User: The target is the antitoxin component of an Xre family toxin-antitoxin system: MEMADPLNVTSHQHHPGDHAAEDPAPRGEDLAALLQRLLDQVPDKNQKDLADAAGIRYPTLNAWVNRTRGTSRIDPDSLRSLRDVFRSWGVETTVGEFFAAAGRPVPGPSSDEREARLLKLYQQLPEDKQRALVKDAEAMLAVSRAS

The starting design is a 70-residue minibinder: SEEDNRIYKEILRIKIQDLEYKIVELRHDRRAAIEDPDPPYDPAEVQAYTEQIEGAQRALAAGRRVLAAA

Here is the predicted structure of the unmutated complex.
């Protein structure tokens, strides 16, 4: 008879509700687990295909999958590229999943969407308010640079 | 006008939120630079992040004061 250690509970109890809109406790896969799960959904692709398509050196990607290299300092553009490749292969995933899996803060709305909204709002202001806003932005920048 | 002021405030809120996201990201990068064993701890890198965080905090405080007065 096998004498099982009861500490093997994590494989079942920590995943219910992973698709919930908000998870109050940090959980989920690290990047290695995420990459393996997504690659399993595209059995005709491998790590080399992913590296090539994402523009990442194969040894670097392999090190993330094998957990021989830390992931918390991965370039955000690399995380976005990985997500984009899987989406192009028909696999559902989000930028937020990749950032969370890497141990990075999940980013806010994309800069393109934010810039478009700012421009749309700015264009609705009369010219004197536009100039006031530019002055405010310049003051904030100047204060950020002060020593 | 009231509508112009509302739009002006909304733009300020978006810029304030951008600064808040930037501070979160900088704090993470600073923490990672301290705690990750590879590359080894570099005090100059950590100091550079500290200075960027402090500058962003000053900009955030300034933006919040402008919003409150608007």

Where do they meet?

Expert: The binder's first helix runs from a largely hydrophobic helical patch around target Leu121 and Leu133 to loops bearing target Arg73, Arg104 and Pro105. Its second helix lies against target Met140 and Val143. All structures and binding effects here are computational estimates, untested by experiment. Each variant is compared with the incumbent, the best design so far.

User: What does H28F do?

Expert: His28, in the first helix, hydrogen-bonds to the backbone of target Ser72 and rests against Arg104 and Pro105. Computed binding goes down. Phenylalanine touches all three target residues but cannot form that hydrogen bond, a likely reason for the drop.

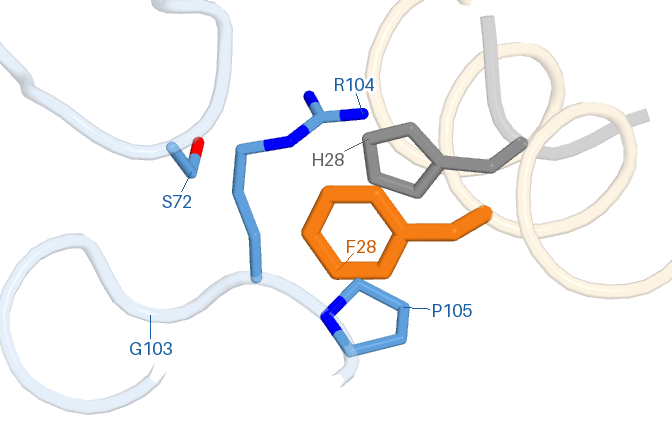
H28F beside target Ser72, Arg104 and Pro105, with the old side chain gray, the new one orange and target residues blue. In every panel, a dashed line is a polar contact in that particular model; some don't hold up in repeat predictions, and the text doesn't count them.

User: And Y21F with V24W?

Expert: On the same helix, Tyr21 contacts target Gly108, Pro109 and Arg114, while Val24 meets target Pro105. The pair underperforms in silico. Trp24 keeps its partner, Phe21 moves to target Pro107, and binder His28 loses its hydrogen bond. Either substitution could be unsettling the fit along these loops.

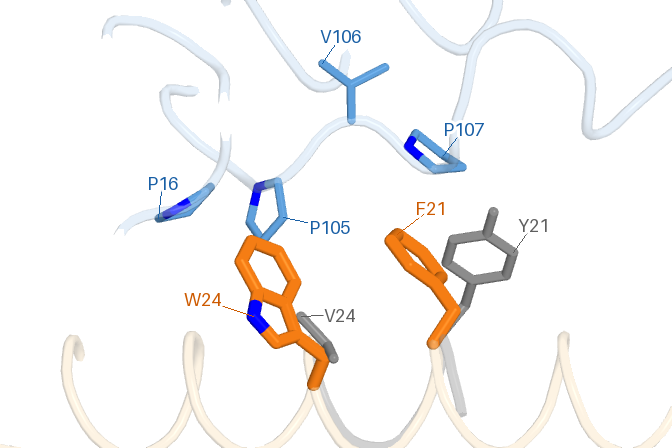
Y21F and V24W near target Pro105, Val106 and Pro107, with the old binder overlaid on the new pose.

User: How about D4S with A62L?

Expert: Asp4, early in the first helix, sits against target Pro126; Ala62, in the second, just grazes target Met140. Computed binding goes up, making this variant the incumbent. Ser4 retains the proline contact, while Leu62 reaches target Ala139, Met140 and Val143. Fuller coverage of that hydrophobic surface may explain the gain, though neither substitution is tested alone.

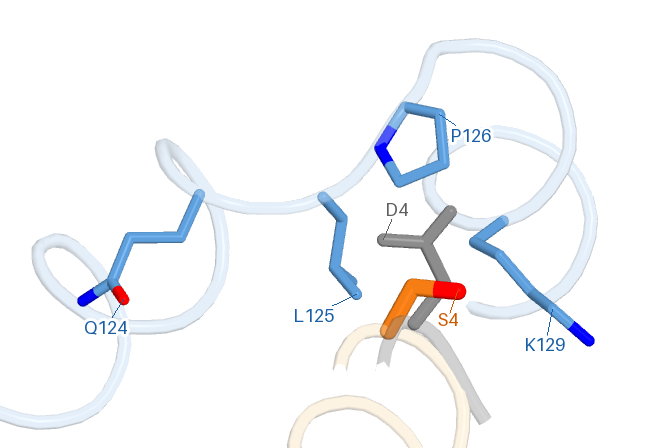
D4S beside target Gln124, Pro126 and Lys129.

User: What happens with Y21W and V66F?

Expert: Binder Tyr21 now lies along target Pro107, Gly108 and Pro109, and Val66, late in the second helix, brushes target Asp136. Computed binding is about unchanged, so neither is kept. Trp21 makes only glancing contacts, whereas Phe66 meets target Asp136, Ala139 and Met140. The effects could cancel, or both could be small.

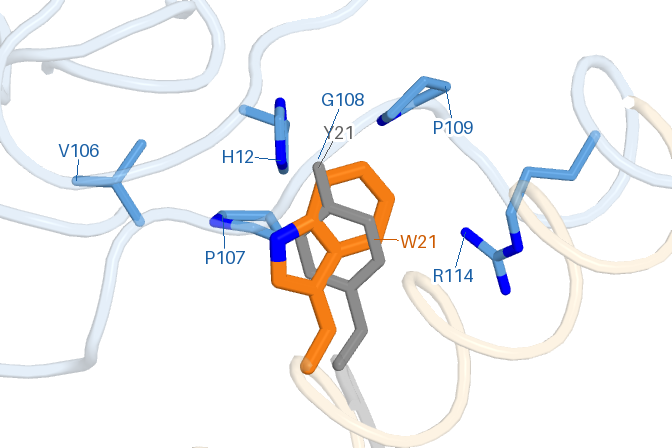
Y21W near target His12, Pro107, Gly108 and Pro109.

User: What about I7W plus I11Y?

Expert: Both first-helix isoleucines touch target Leu121 and Leu125, and Ile11 also reaches target Leu118, Tyr122 and Leu133. The variant underperforms badly in silico, with no reliable bound arrangement. The aromatic rings may be too bulky for this closely fitted patch.

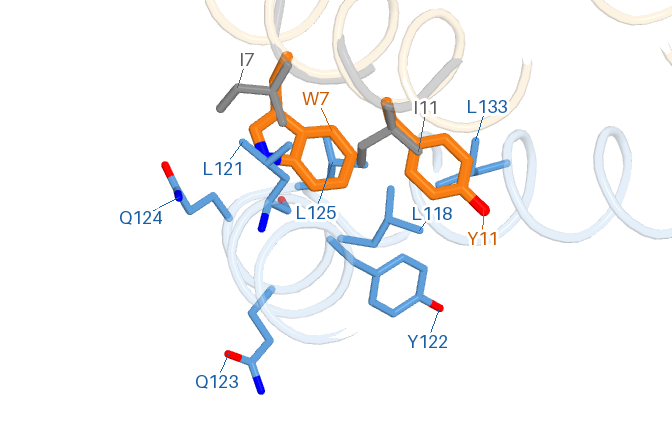
I7W and I11Y overlaid on the earlier pose, among target Leu121, Tyr122, Leu125 and Leu133.

User: And V66F alone?

Expert: Binder Val66 only skims target Asp136. With the substitution, computed binding holds steady and the incumbent stays. Phe66 again covers target Asp136, Ala139 and Met140, while binder Leu12 loses target Leu133. Added contact here apparently brings no net benefit.

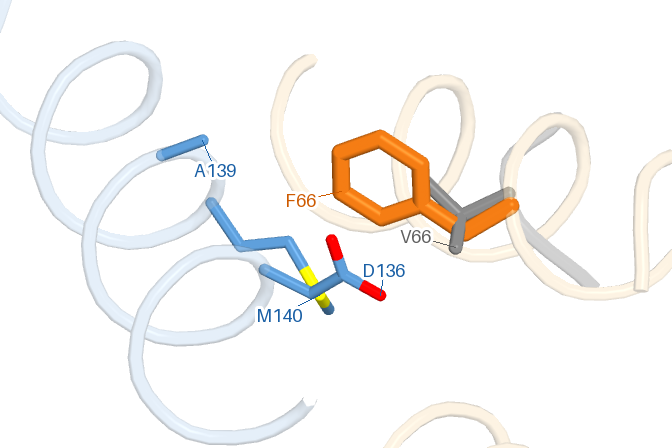
V66F beside target Asp136, Ala139 and Met140.

User: How does S4M with R58Y fare?

Expert: Binder Ser4 touches target Pro126. Arg58, in the second helix, leans on target Val143 and hydrogen-bonds to the backbone of Val143, Ser144 and Ala146. Computed binding goes down sharply, and the binder cannot be placed with confidence. Arginine suits the exposed carbonyls at a helix end, so losing it may matter, although Met4 could contribute.

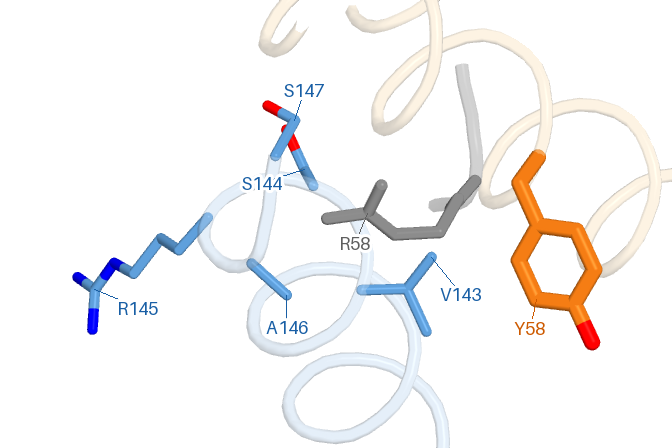
R58Y near target Val143, Ser144 and Ala146.

User: What does E2P change?

Expert: Glu2, at the binder's tip, has no lasting target contact. The variant ties with the incumbent in silico and is not kept. Pro2 makes no steady contact either, and proline is probably tolerated because it sits in the first helical turn.

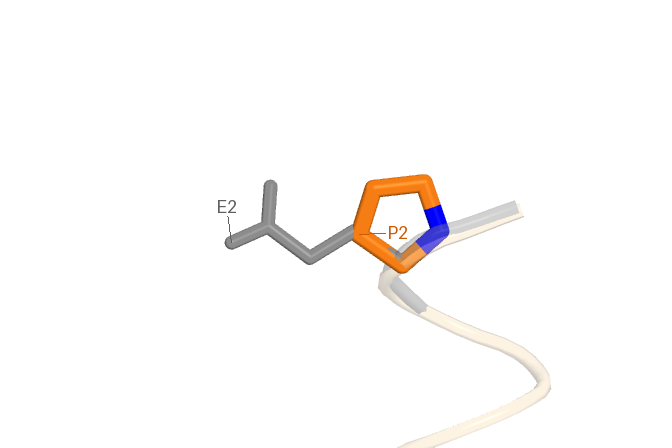
E2P, with no target residue close enough to draw.

User: And H28D together with G55F?

Expert: Binder His28 bonds to the backbone of target Ser72, while Gly55, in the second helix, lightly touches target Val143 and Ser144. This pair underperforms by a wide margin in silico, yielding no dependable complex. Aspartate may be a poor partner for that backbone, or phenylalanine may crowd a space that suits glycine.

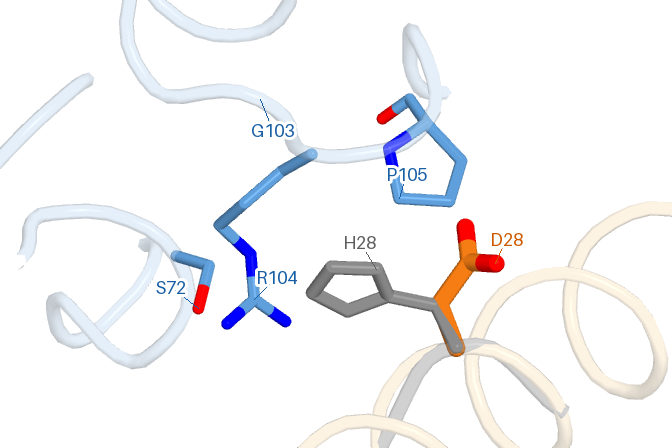
H28D overlaid on the earlier pose, beside target Ser72, Arg104 and Pro105.

User: What about Y8W and K15Q?

Expert: In the first helix, Tyr8 lies against target Lys129, Ala132 and Leu133 and hydrogen-bonds to Asp136; binder Lys15 has no consistent partner. Computed binding goes down. Trp8 keeps those neighbors without the hydrogen bond, and Gln15 scarcely reaches the target. Binder Ile11 and Leu12 also lose contacts, so both the missing hydroxyl and looser packing are plausible causes.

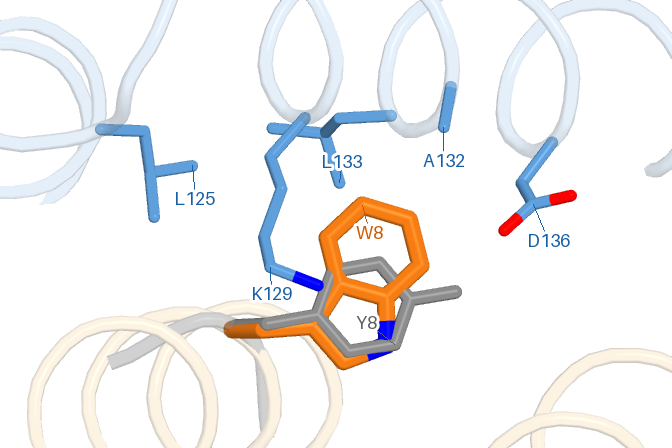
Y8W among target Lys129, Ala132, Leu133 and Asp136.

User: What is the effect of I11E?

Expert: Binder Ile11 nestles among target Leu118, Leu121, Tyr122, Leu125 and Leu133. Replacing it sends computed binding far down, and no trustworthy pose emerges. Burying a charge among these hydrophobic side chains is probably too costly.

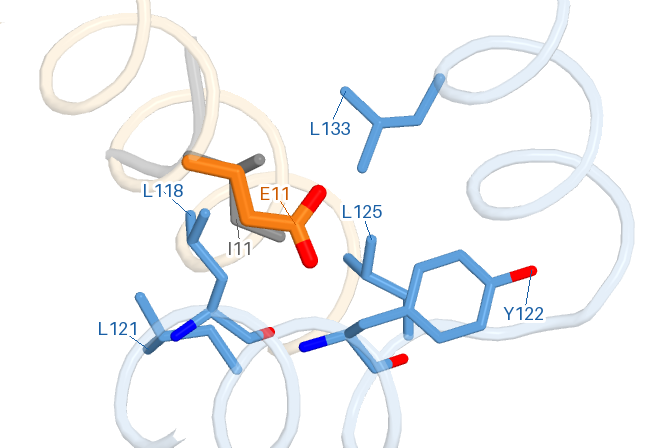
I11E overlaid on the earlier pose, among target Leu118, Leu121, Tyr122, Leu125 and Leu133.

User: And R58P with A59S?

Expert: Binder Arg58 bonds to the end of the target's last helix, and Ala59 rests on target Met140. In silico, the variant underperforms severely, leaving its placement uncertain. Proline cannot make arginine's bonds and may distort the binder's helix, while serine may suit methionine less well.

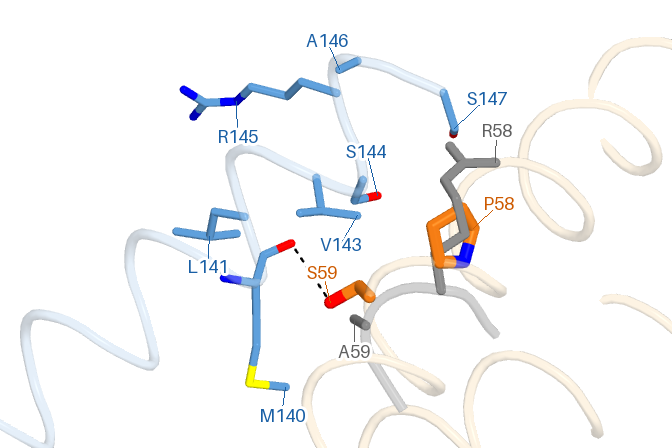
R58P and A59S near target Met140, Val143 and Ser144.

User: How about Y49E?

Expert: Tyr49, in the second helix, has only marginal contact with target Arg73. Computed binding stays level, and tyrosine is retained. Despite its complementary charge, Glu49 finds no steady partner, which may be why little changes.

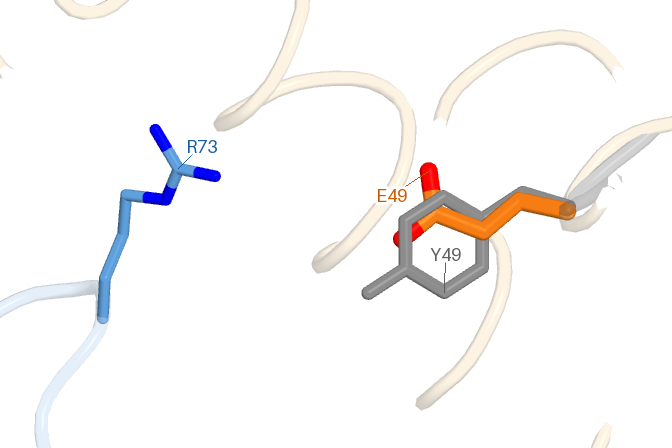
Y49E near target Arg73.

User: What do E45W and G55Y do?

Expert: In the second helix, Glu45 forms a salt bridge with target Arg73, and Gly55 grazes target Val143 and Ser144. Computed binding goes down steeply, with no convincing docked structure. Losing the salt bridge may hurt. Both variants with a ring at binder position 55 fare poorly, which also suggests crowding, though neither isolates it.

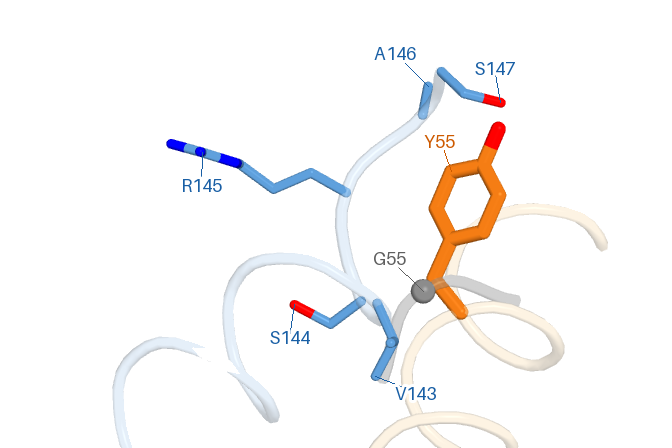
G55Y beside target Val143, Ser144 and Arg145.

User: And R58L?

Expert: Binder Arg58 offers both packing against target Val143 and hydrogen bonds to the nearby backbone. Leucine underperforms in silico. It touches target Val143 and Ser147 but forms none of those bonds, suggesting that packing alone cannot replace arginine's polar tip.

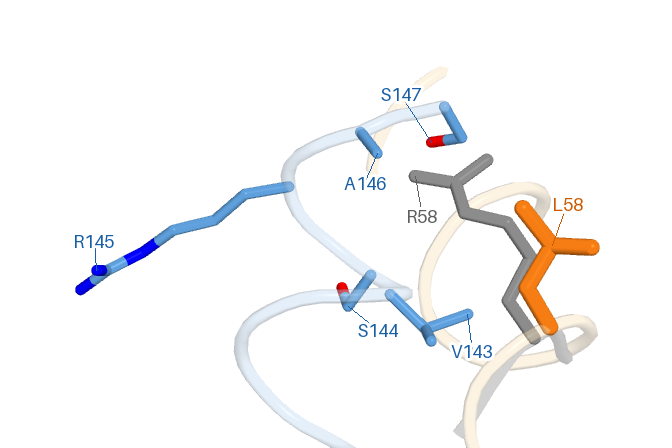
R58L beside target Val143, Ser144 and Ser147.

User: What happens with E25S?

Expert: Glu25, in the first helix, pairs with target Arg104 in the starting design, but in the incumbent it only brushes that residue and target Pro76. Computed binding goes up, and this variant becomes the incumbent. Ser25 hydrogen-bonds to target Arg104, binder Tyr21 gains a bond to the backbone of target Pro105, and binder Tyr49 gains one to target Arg73. The shorter side chain may let the loops settle closer.

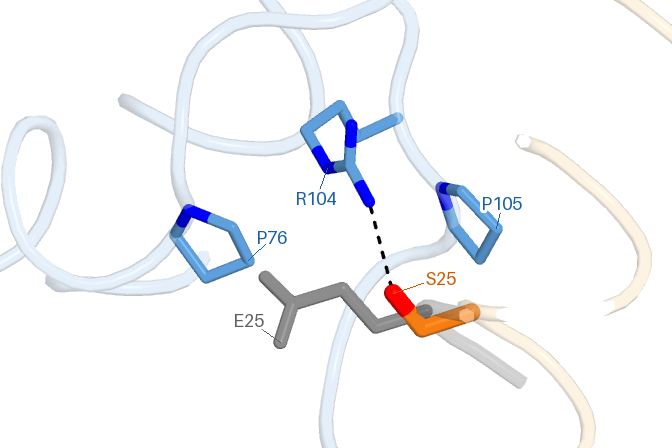
E25S beside target Pro76, Arg104 and Pro105.

User: What about E10D with A59L?

Expert: Glu10, in the first helix, forms a salt bridge with target Arg117; binder Ala59 touches target Met140. The variant underperforms heavily in silico. The binder shifts: Asp10 meets target Leu118 instead, Leu59 has no stable contact, and binder Ser4 and Tyr8 lose packing. The shorter acid may not reach the arginine, or leucine may not fit.

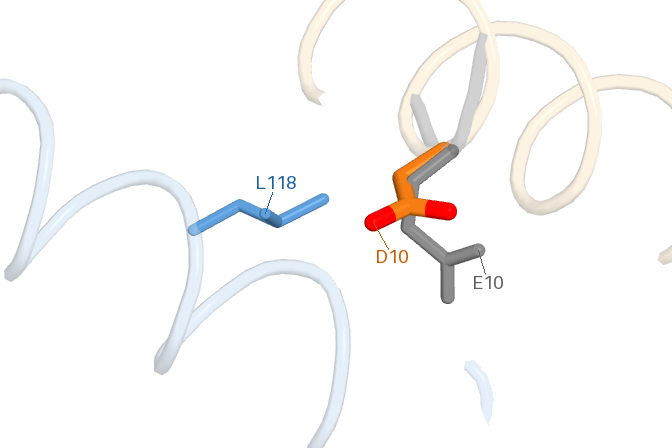
E10D near target Leu118, with the old binder overlaid on the new pose.

User: Which design is best overall?

Expert: The one carrying D4S, E25S and A62L, which far outperforms the start in silico and has a confidently predicted interface: SEESNRIYKEILRIKIQDLEYKIVSLRHDRRAAIEDPDPPYDPAEVQAYTEQIEGAQRALALGRRVLAAA

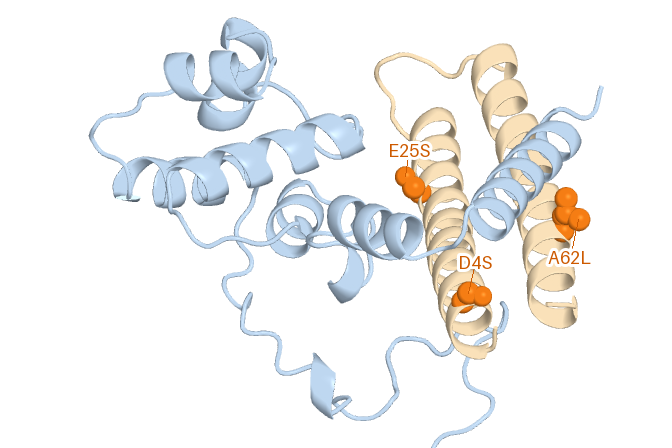
The final complex, with the target pale blue, the binder pale orange and the D4S, E25S and A62L side chains as orange spheres.

User: So what does this target want from a binder?

Expert: The predictions favor aliphatic side chains at binder positions 7 and 11 against the target's leucine-rich patch, flanked by Tyr8 bonding to target Asp136 and Glu10 pairing with target Arg117. Along the target's loops they favor hydrogen-bonding residues: Tyr21, a small Ser25 and His28, with binder Asp29 and Glu45 pairing with target Arg104 and Arg73.

On the second helix, they favor Arg58 for the target's exposed backbone, small residues at 55 and 59, and Leu62 against target Met140 and Val143, though the evidence for 55, 59 and 62, like that for 7, 8, 10, 21 and 45, comes from paired substitutions.

They argue against burying charge at 11, adding bulk where the fit is already close, and trading the hydrogen bonds at 28 or 58 for hydrophobic contact alone.